The target is a dirigent protein from Clonostachys.

Target sequence: MSNASYVFLDLPAEAAGPFGELQKDIKSISPTKETKEEASIYKYGCPESCAKFSIVFAQKKLKPGKGQSTRPYVYGLNRGGFFTKLGYIGLAFLLSNTTRISIKSEGNIQTSDWHTGSGLLVMGGTTVVFEEAKEGNTEEGENRFRYYFRMISVETIS

Starting minibinder sequence: MTEFQKKMIEVANAALYNAEERPDYELIDPEEAGGPFSNPDDYEKLKETMSEEEFLELLERALE

Folding the sequences together gives this model.
Amino acid sequence: MSNASYVFLDLPAEAAGPFGELQKDIKSISPTKETKEEASIYKYGCPESCAKFSIVFAQKKLKPGKGQSTRPYVYGLNRGGFFTKLGYIGLAFLLSNTTRISIKSEGNIQTSDWHTGSGLLVMGGTTVVFEEAKEGNTEEGENRFRYYFRMISVETIS
Amino acid sequence: MTEFQKKMIEVANAALYNAEERPDYELIDPEEAGGPFSNPDDYEKLKETMSEEEFLELLERALE
């Protein structure tokens, strides 16, 4: 066995333009902010640029299959992370600046840098946590971590 | 890249194709399948895990 519960993905060249448009678009969109105990989740939904990026990324995946996906969605966080439920694969693309994350699965915790524009694919039962930088970093505000997210069902839907 | 990772990519690619090329597919609400949390302590009560071996069986079935 190896540390194989996740994999970073390169952004395909044809998706670079749509990705950049998404990054730009998010700066102009006012998200729905949900705050609980001083932590905030920013919900951007799937604006047109998010849908376009999704289509371009998917066009290189011409394979027959049975899988089902969540709607793509853009989130922002000031702290915390995201999880992928059992029975799914999580797919994310980092829209904010390169940051460190902890990737946690059964009996395994690893840290890694997640670079802007890089994709991250994780098995179900995986938790990804953004590391807080409390010292030495200049904070631009509450919405520090922004990412594109969707999940792919690995269970058959009859 | 390991075979496990390759299989995850293969399953994801098929699902992404279906989601974007098959408009009659019903897309899952992201919050029903997982998603963001702001407080890791709250998450510990919700989390379930699976071994790589168990997840591999799911991947292999999804590729059949």
């Amino acid at each position: 066995m190896s540390n194989a519960s996740y994999v970073f993905l390169d952004l395909p060249a044809e998706a670079a333009g749509p990705f950049g448009e998404l990054q730009k678009d998010i700066k102009s969109i006012s998200p729905t902010k949900e705050t609980k105990e001083e932590a905030s989740i920013y919900k951007y939904g799937c604006p047109e640029s998010c849908a376009k990026f999704s289509i371009v990324f998917a066009q290189k995946k011409l394979k027959p299959g049975k899988g089902q996906s969540t709607r793509p969605y853009v989130y922002g966080l000031n702290r915390g992370g995201f999880f992928t439920k059992l029975g799914y694969i999580g797919l994310a693309f980092l829209l904010s600046n390169t940051t460190r994350i902890s990737i946690k699965s059964e009996g395994n915790i690893q840290t890694s840098d997640w670079h802007t524009g890089s994709g991250l694919l994780v098995m179900g039962g995986t938790t990804v946590v953004f590391e807080e930088a409390k010292e030495g970093n200049t904070e631009e505000g509450e919405n520090r971590f922004r990412y594109y997210f969707r999940m792919i069902s690995v269970e058959t839907i009859s | 890249m390991t075979e496990f990772q390759k299989k995850m990519i293969e399953v994801a690619n098929a699902a992404l194709y279906n989601a974007e090329e098959r408009p009659d597919y019903e897309l899952i609400d992201p919050e029903e399948a997982g998603g963001p949390f702001s407080n890791p302590d709250d998450y510990e009560k919700l989390k379930e895990t699976m071994s790589e071996e168990e997840f591999l069986e799911l991947l292999e079935r999804a590729l059949e």

All structures and outcomes here are computed predictions, not laboratory measurements.

## Mutant 1

E26D/P40S/L59F scores far below the starting design, which remains the running best. Beforehand, the binder's E26 backbone hydrogen-bonds to target Q68, P40 grazes target R79, and L59 in helix 3 rests against target I89. The mutant cannot be placed reliably on the target, so its contacts offer no explanation.

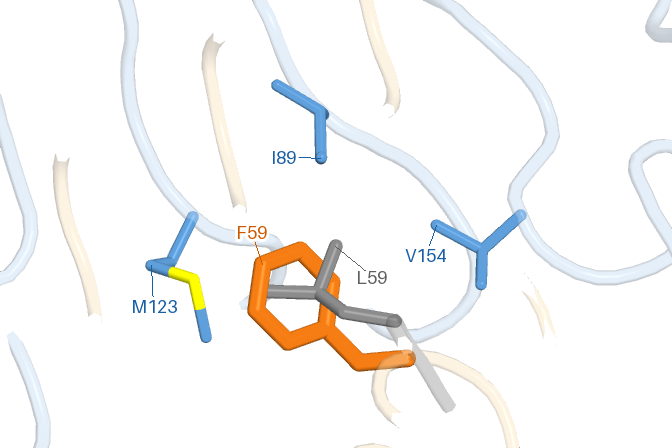
L59F beside target I89, M123 and V154, with the old side chain gray, the new one orange and target residues blue. Here and below, any dashes link polar atoms that lie close in one sampled model; the discussion ignores those that don't recur across predictions.

## Mutant 2

Y17I/E52Q scores level with the running best and is set aside. In helix 1, isoleucine meets target L62 just as tyrosine does. In helix 3, glutamine trades hydrogen bonds to the backbone of target A4 and S5 for bonds to target N3 and E106, apparently an even exchange.

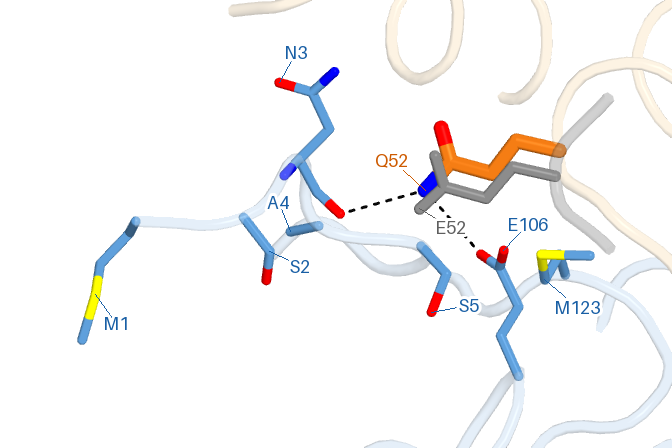
E52Q near target N3, A4, S5 and E106.

## Mutant 3

A14F/Y17I scores below the running best. Phenylalanine keeps the contact with target G65 and adds I157, while isoleucine touches target K61 as well as L62. Nearby, binder A12 and A15 lose target I152 and Q68, respectively. Since Y17I is tolerated in mutant 2, the bulky ring is the likelier cause, perhaps displacing helix 1.

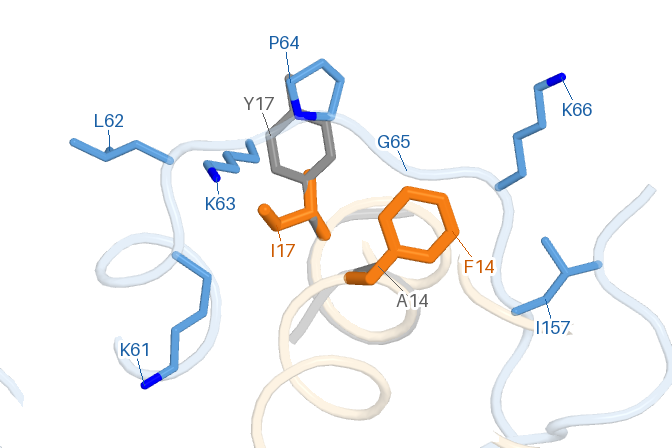
A14F and Y17I near target K61, L62, G65 and I157.

## Mutant 4

T2H/L27Y/S38M scores on a par with the running best and is not kept. Histidine preserves the contact with target A4, tyrosine adds target T70 to R71, and methionine reaches beyond target A39 and I41 to K36 and S40. Larger loop residues can evidently touch more surface without improving the design.

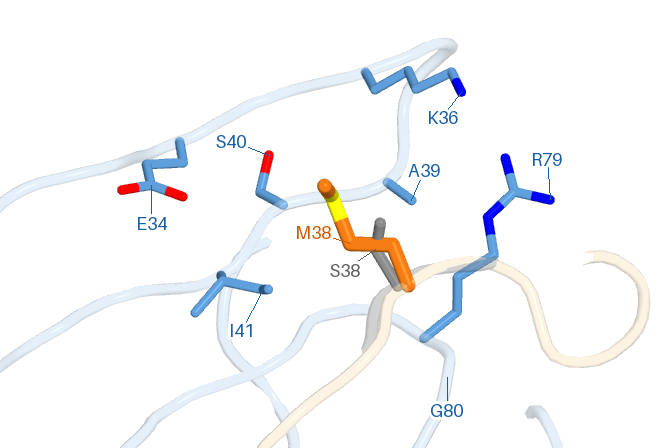
S38M beside target K36, A39, S40 and I41.

## Mutant 5

A12V/E21M/M50R scores above the running best and replaces it. Where alanine touches only target I152, valine reaches I89, L121 and I152, plausibly filling a hydrophobic hollow under helix 1. Binder M21 lies against target A58 and Q59, whereas glutamate only brushes Q59. Binder R50, in a loop, meets target L86 and forms a salt bridge with E155. Any of the three could contribute.

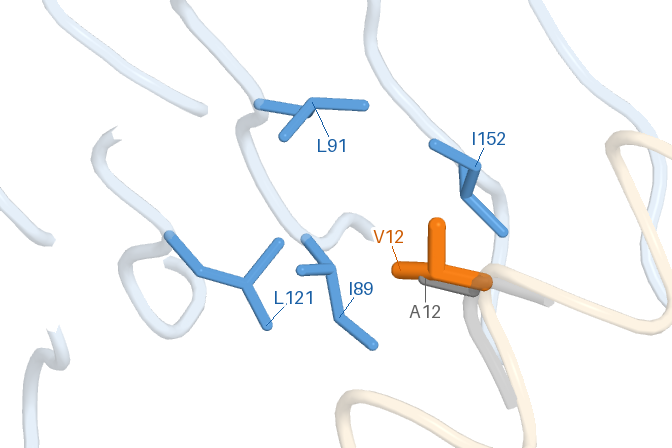
A12V among target I89, L91, L121 and I152.

## Mutant 6

R50M/E52R scores above the running best, and both substitutions are carried forward. Methionine keeps target L86 but gives up the salt bridge to E155. Binder R52 retains a backbone hydrogen bond to target E106, adds a salt bridge to it, and lies along target N3, A4 and S5. Reversing a negative charge beside a target glutamate may help, although that change is not isolated.

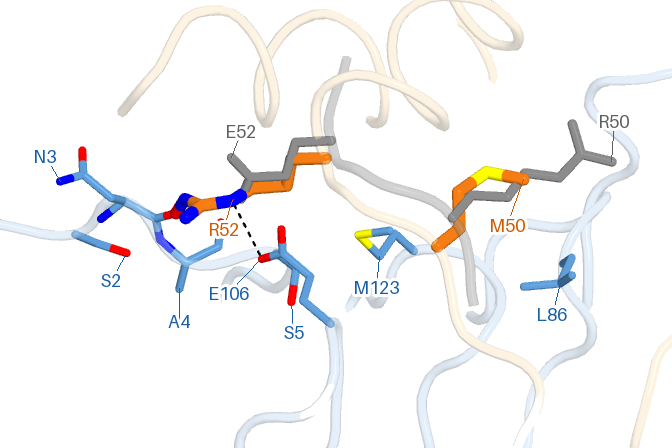
R50M and E52R near target N3, S5, L86 and E106.

## Mutant 7

With A19P/S38L, the design scores below the running best. Binder position 19 loses its faint contact with target S69 and R150, while leucine adds target S40 to A39 and I41. Proline lacks a backbone amide hydrogen and may distort helix 1. Consistent with this, binder N18 loses its hydrogen bond to target G67, and binder E20 leaves target S54 and I55.

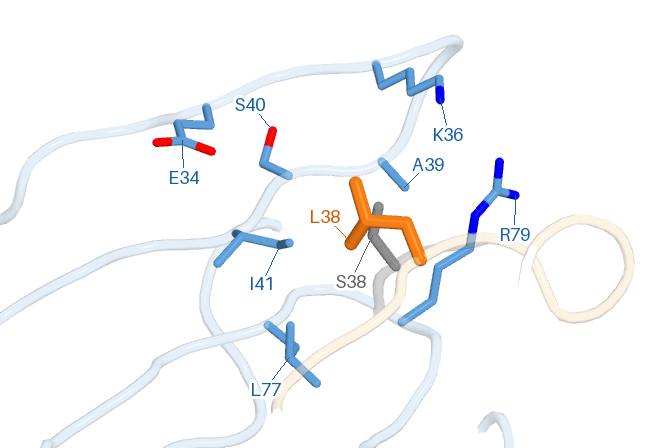
S38L beside target A39, S40 and I41.

## Mutant 8

E31R/R52V scores above the running best and takes its place. Binder loop position 31 only skims target K85 with either side chain. Valine gives up the salt bridge to target E106 but keeps the backbone hydrogen bond, nestling against target S5, E106 and M123. The charge pair thus seems dispensable, and compact nonpolar packing may suit this site.

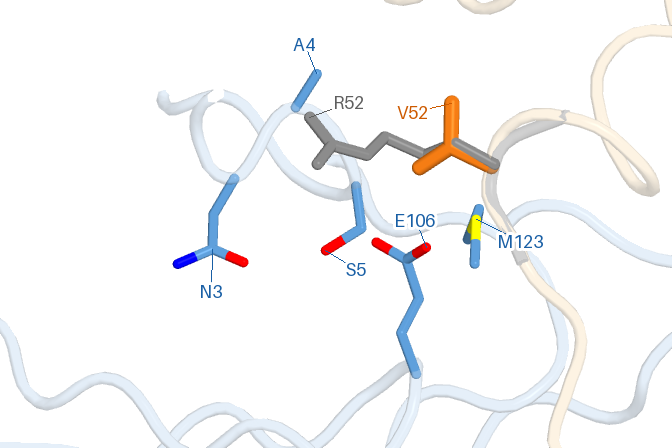
R52V near target S5, E106 and M123.

## Mutant 9

L46E/L59V scores about even with the running best, which stands. In helix 2, glutamate loses leucine's contact with target F83. Binder position 59, by now only loosely touching target I89 and V154, keeps a faint contact with V154. Neither leucine appears essential in this background.

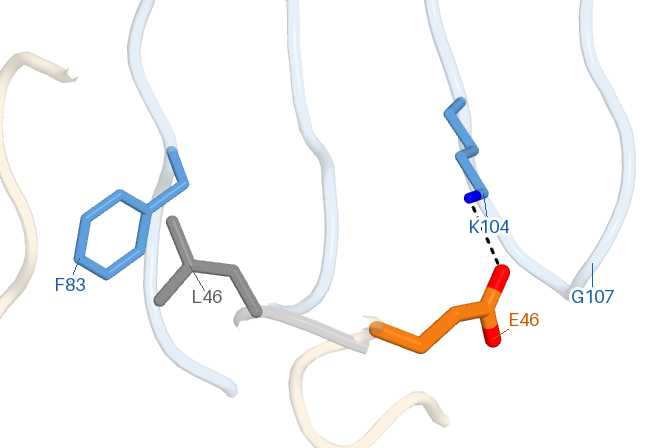
L46E near target F83 and K104.

## Mutant 10

E20Q/P36D scores far below the running best. Neutral glutamine in helix 1 hydrogen-bonds to the backbone of target I55 but loses the salt bridge to R150. In the binder's strand, proline sits against target I41 and Y75, whereas aspartate hardly reaches I41. Both the lost charge pair and the new charge on a hydrophobic patch are plausible costs.

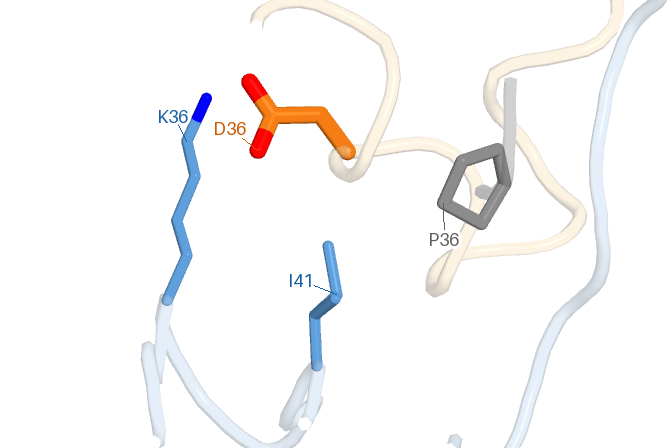
P36D near target K36 and I41, with the old binder laid onto the new pose.

## Mutant 11

The pair M21N/S38E scores below the running best. Methionine spans target I55, A58 and Q59, but the shorter, polar asparagine finds no lasting contact. Glutamate touches target A39 and I41 as serine does, so lost packing at the end of helix 1 is the more likely explanation.

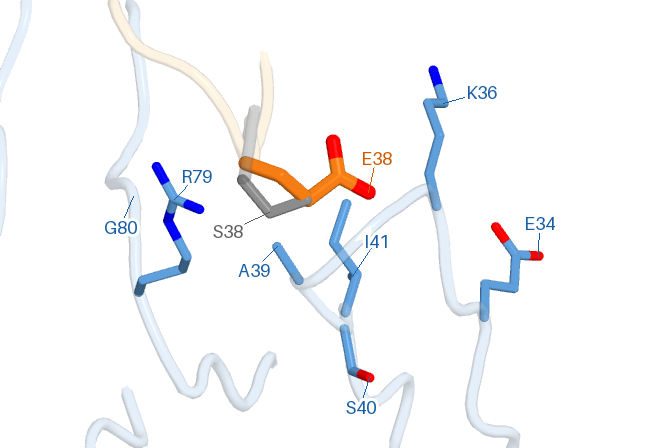
S38E beside target A39 and I41.

## Mutant 12

N18H/R22Y scores far below the running best. Binder N18 hydrogen-bonds to the backbone of target G65 and G67; histidine merely leans on G65. Binder R22 has only marginal contacts with target P64 and G65 to lose. This points toward the asparagine, whose small amide suits the exposed backbone of a glycine-rich loop.

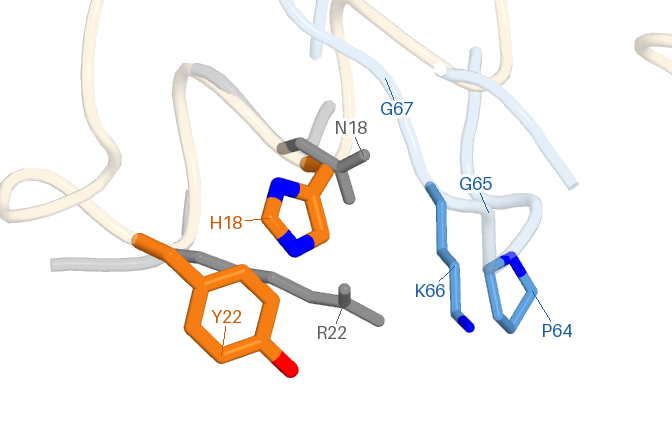
N18H and R22Y beside target P64, G65, K66 and G67.

## Mutant 13

Carrying V12T/E20Q, the design scores below the running best. Threonine brings a hydroxyl into a hydrophobic site, keeping target L121 and I152 but losing I89. Glutamine again forfeits the salt bridge to target R150, and neighboring binder M21 loses target A58 and Q59. The two E20Q mutants together suggest that the charge matters, though neither tests it alone.

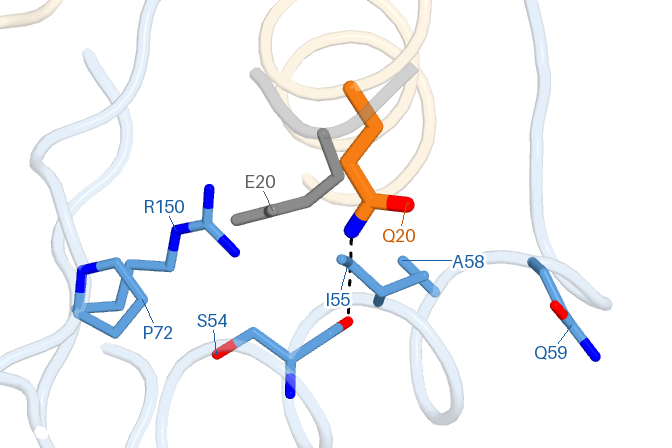
E20Q near target S54, I55, A58 and R150.

## Mutant 14

R31K/N39D scores level with the running best and is dropped. Lysine, like arginine, scarcely meets target K85. Aspartate puts a negative charge near target E37, which asparagine only grazes. These loop positions are probably too peripheral to matter much.

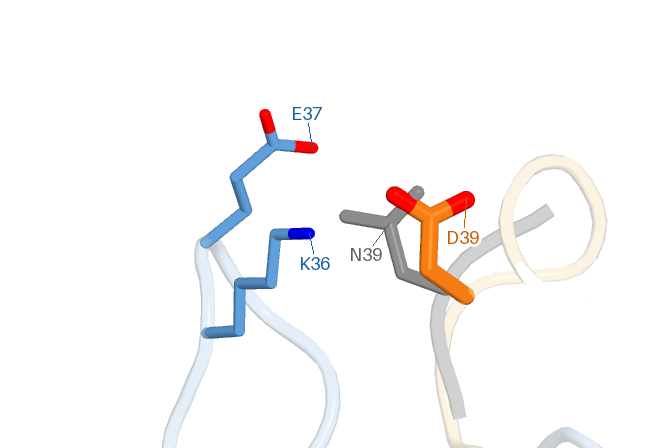
N39D beside target K36 and E37.

## Mutant 15

V11L/E32L scores above the running best and is adopted. The longer side chain at binder position 11 shifts from target I89 to I152 and V154, perhaps seating helix 1 better on this hydrophobic surface. Binder position 32 stays at the fringe of target K85 and Y88. Elsewhere, binder E44 gains a salt bridge with target K104, so the cause remains uncertain.

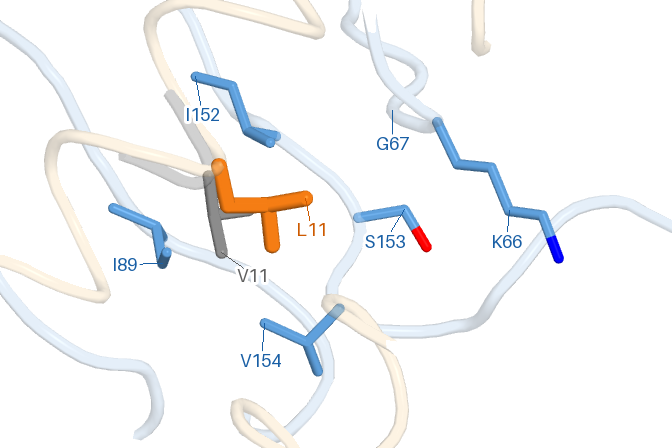
V11L among target I89, I152 and V154.

## Mutant 16

V12A/A19R/A33L scores far below the running best. No reliable arrangement of the complex emerges, leaving only the old contacts as clues. Binder V12 touches target I89 and I152, and binder A19 lies just within reach of target S69 and R150. Binder A33 fits against target Y88 and M151 while pairing its backbone with K85. Earlier designs tolerate alanine at position 12, so crowding by leucine, or repulsion between arginine and target R150, seems likelier to explain the collapse.

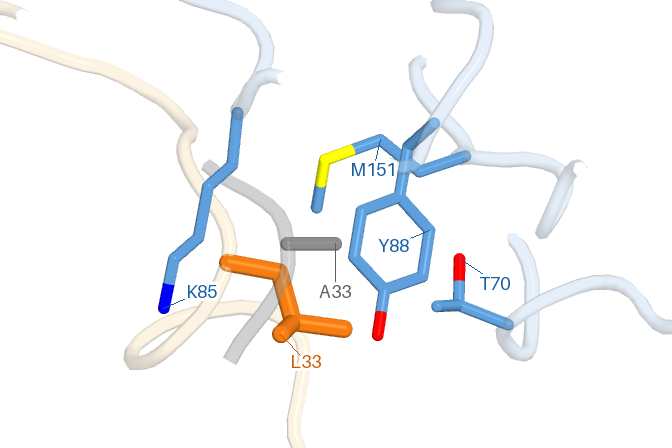
A33L near target K85, Y88 and M151.

## What the target wants

The overall best is mutant 15, which scores far above the start and has a confidently predicted interface. Its net substitutions are V11L/A12V/E21M/E31R/E32L/E52V.

Final sequence: MTEFQKKMIELVNAALYNAEMRPDYELIDPRLAGGPFSNPDDYEKLKETMSVEEFLELLERALE

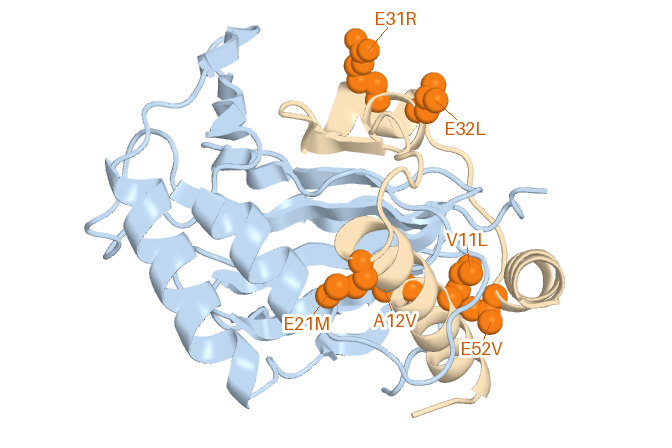
The final complex, with the target pale blue, the binder pale orange and side chains that differ from the start as orange spheres.

Because every mutant combines substitutions, preferences at single positions are inferences. In binder helix 1, the predictions favor aliphatic residues at 11 and 12 against target I89, I152 and V154. They also favor asparagine at 18 for the target's glycine-rich loop, glutamate at 20 opposite target R150, and a long nonpolar side chain at 21.

Further along the binder, they favor keeping a small residue at 33 and proline at 36, with valine the preferred choice at 52. Binder I28, G35 and F37 pair with the target backbone, and binder F55 covers target Y88, I89 and M123, though none is varied. Binder positions 31, 39 and 46 appear permissive.

The predictions disfavor proline within helix 1, bulky residues at binder positions 14 and 33, polar replacements at 12, 21 and 36, and loss of the hydrogen bonds at 18 or the negative charge at 20.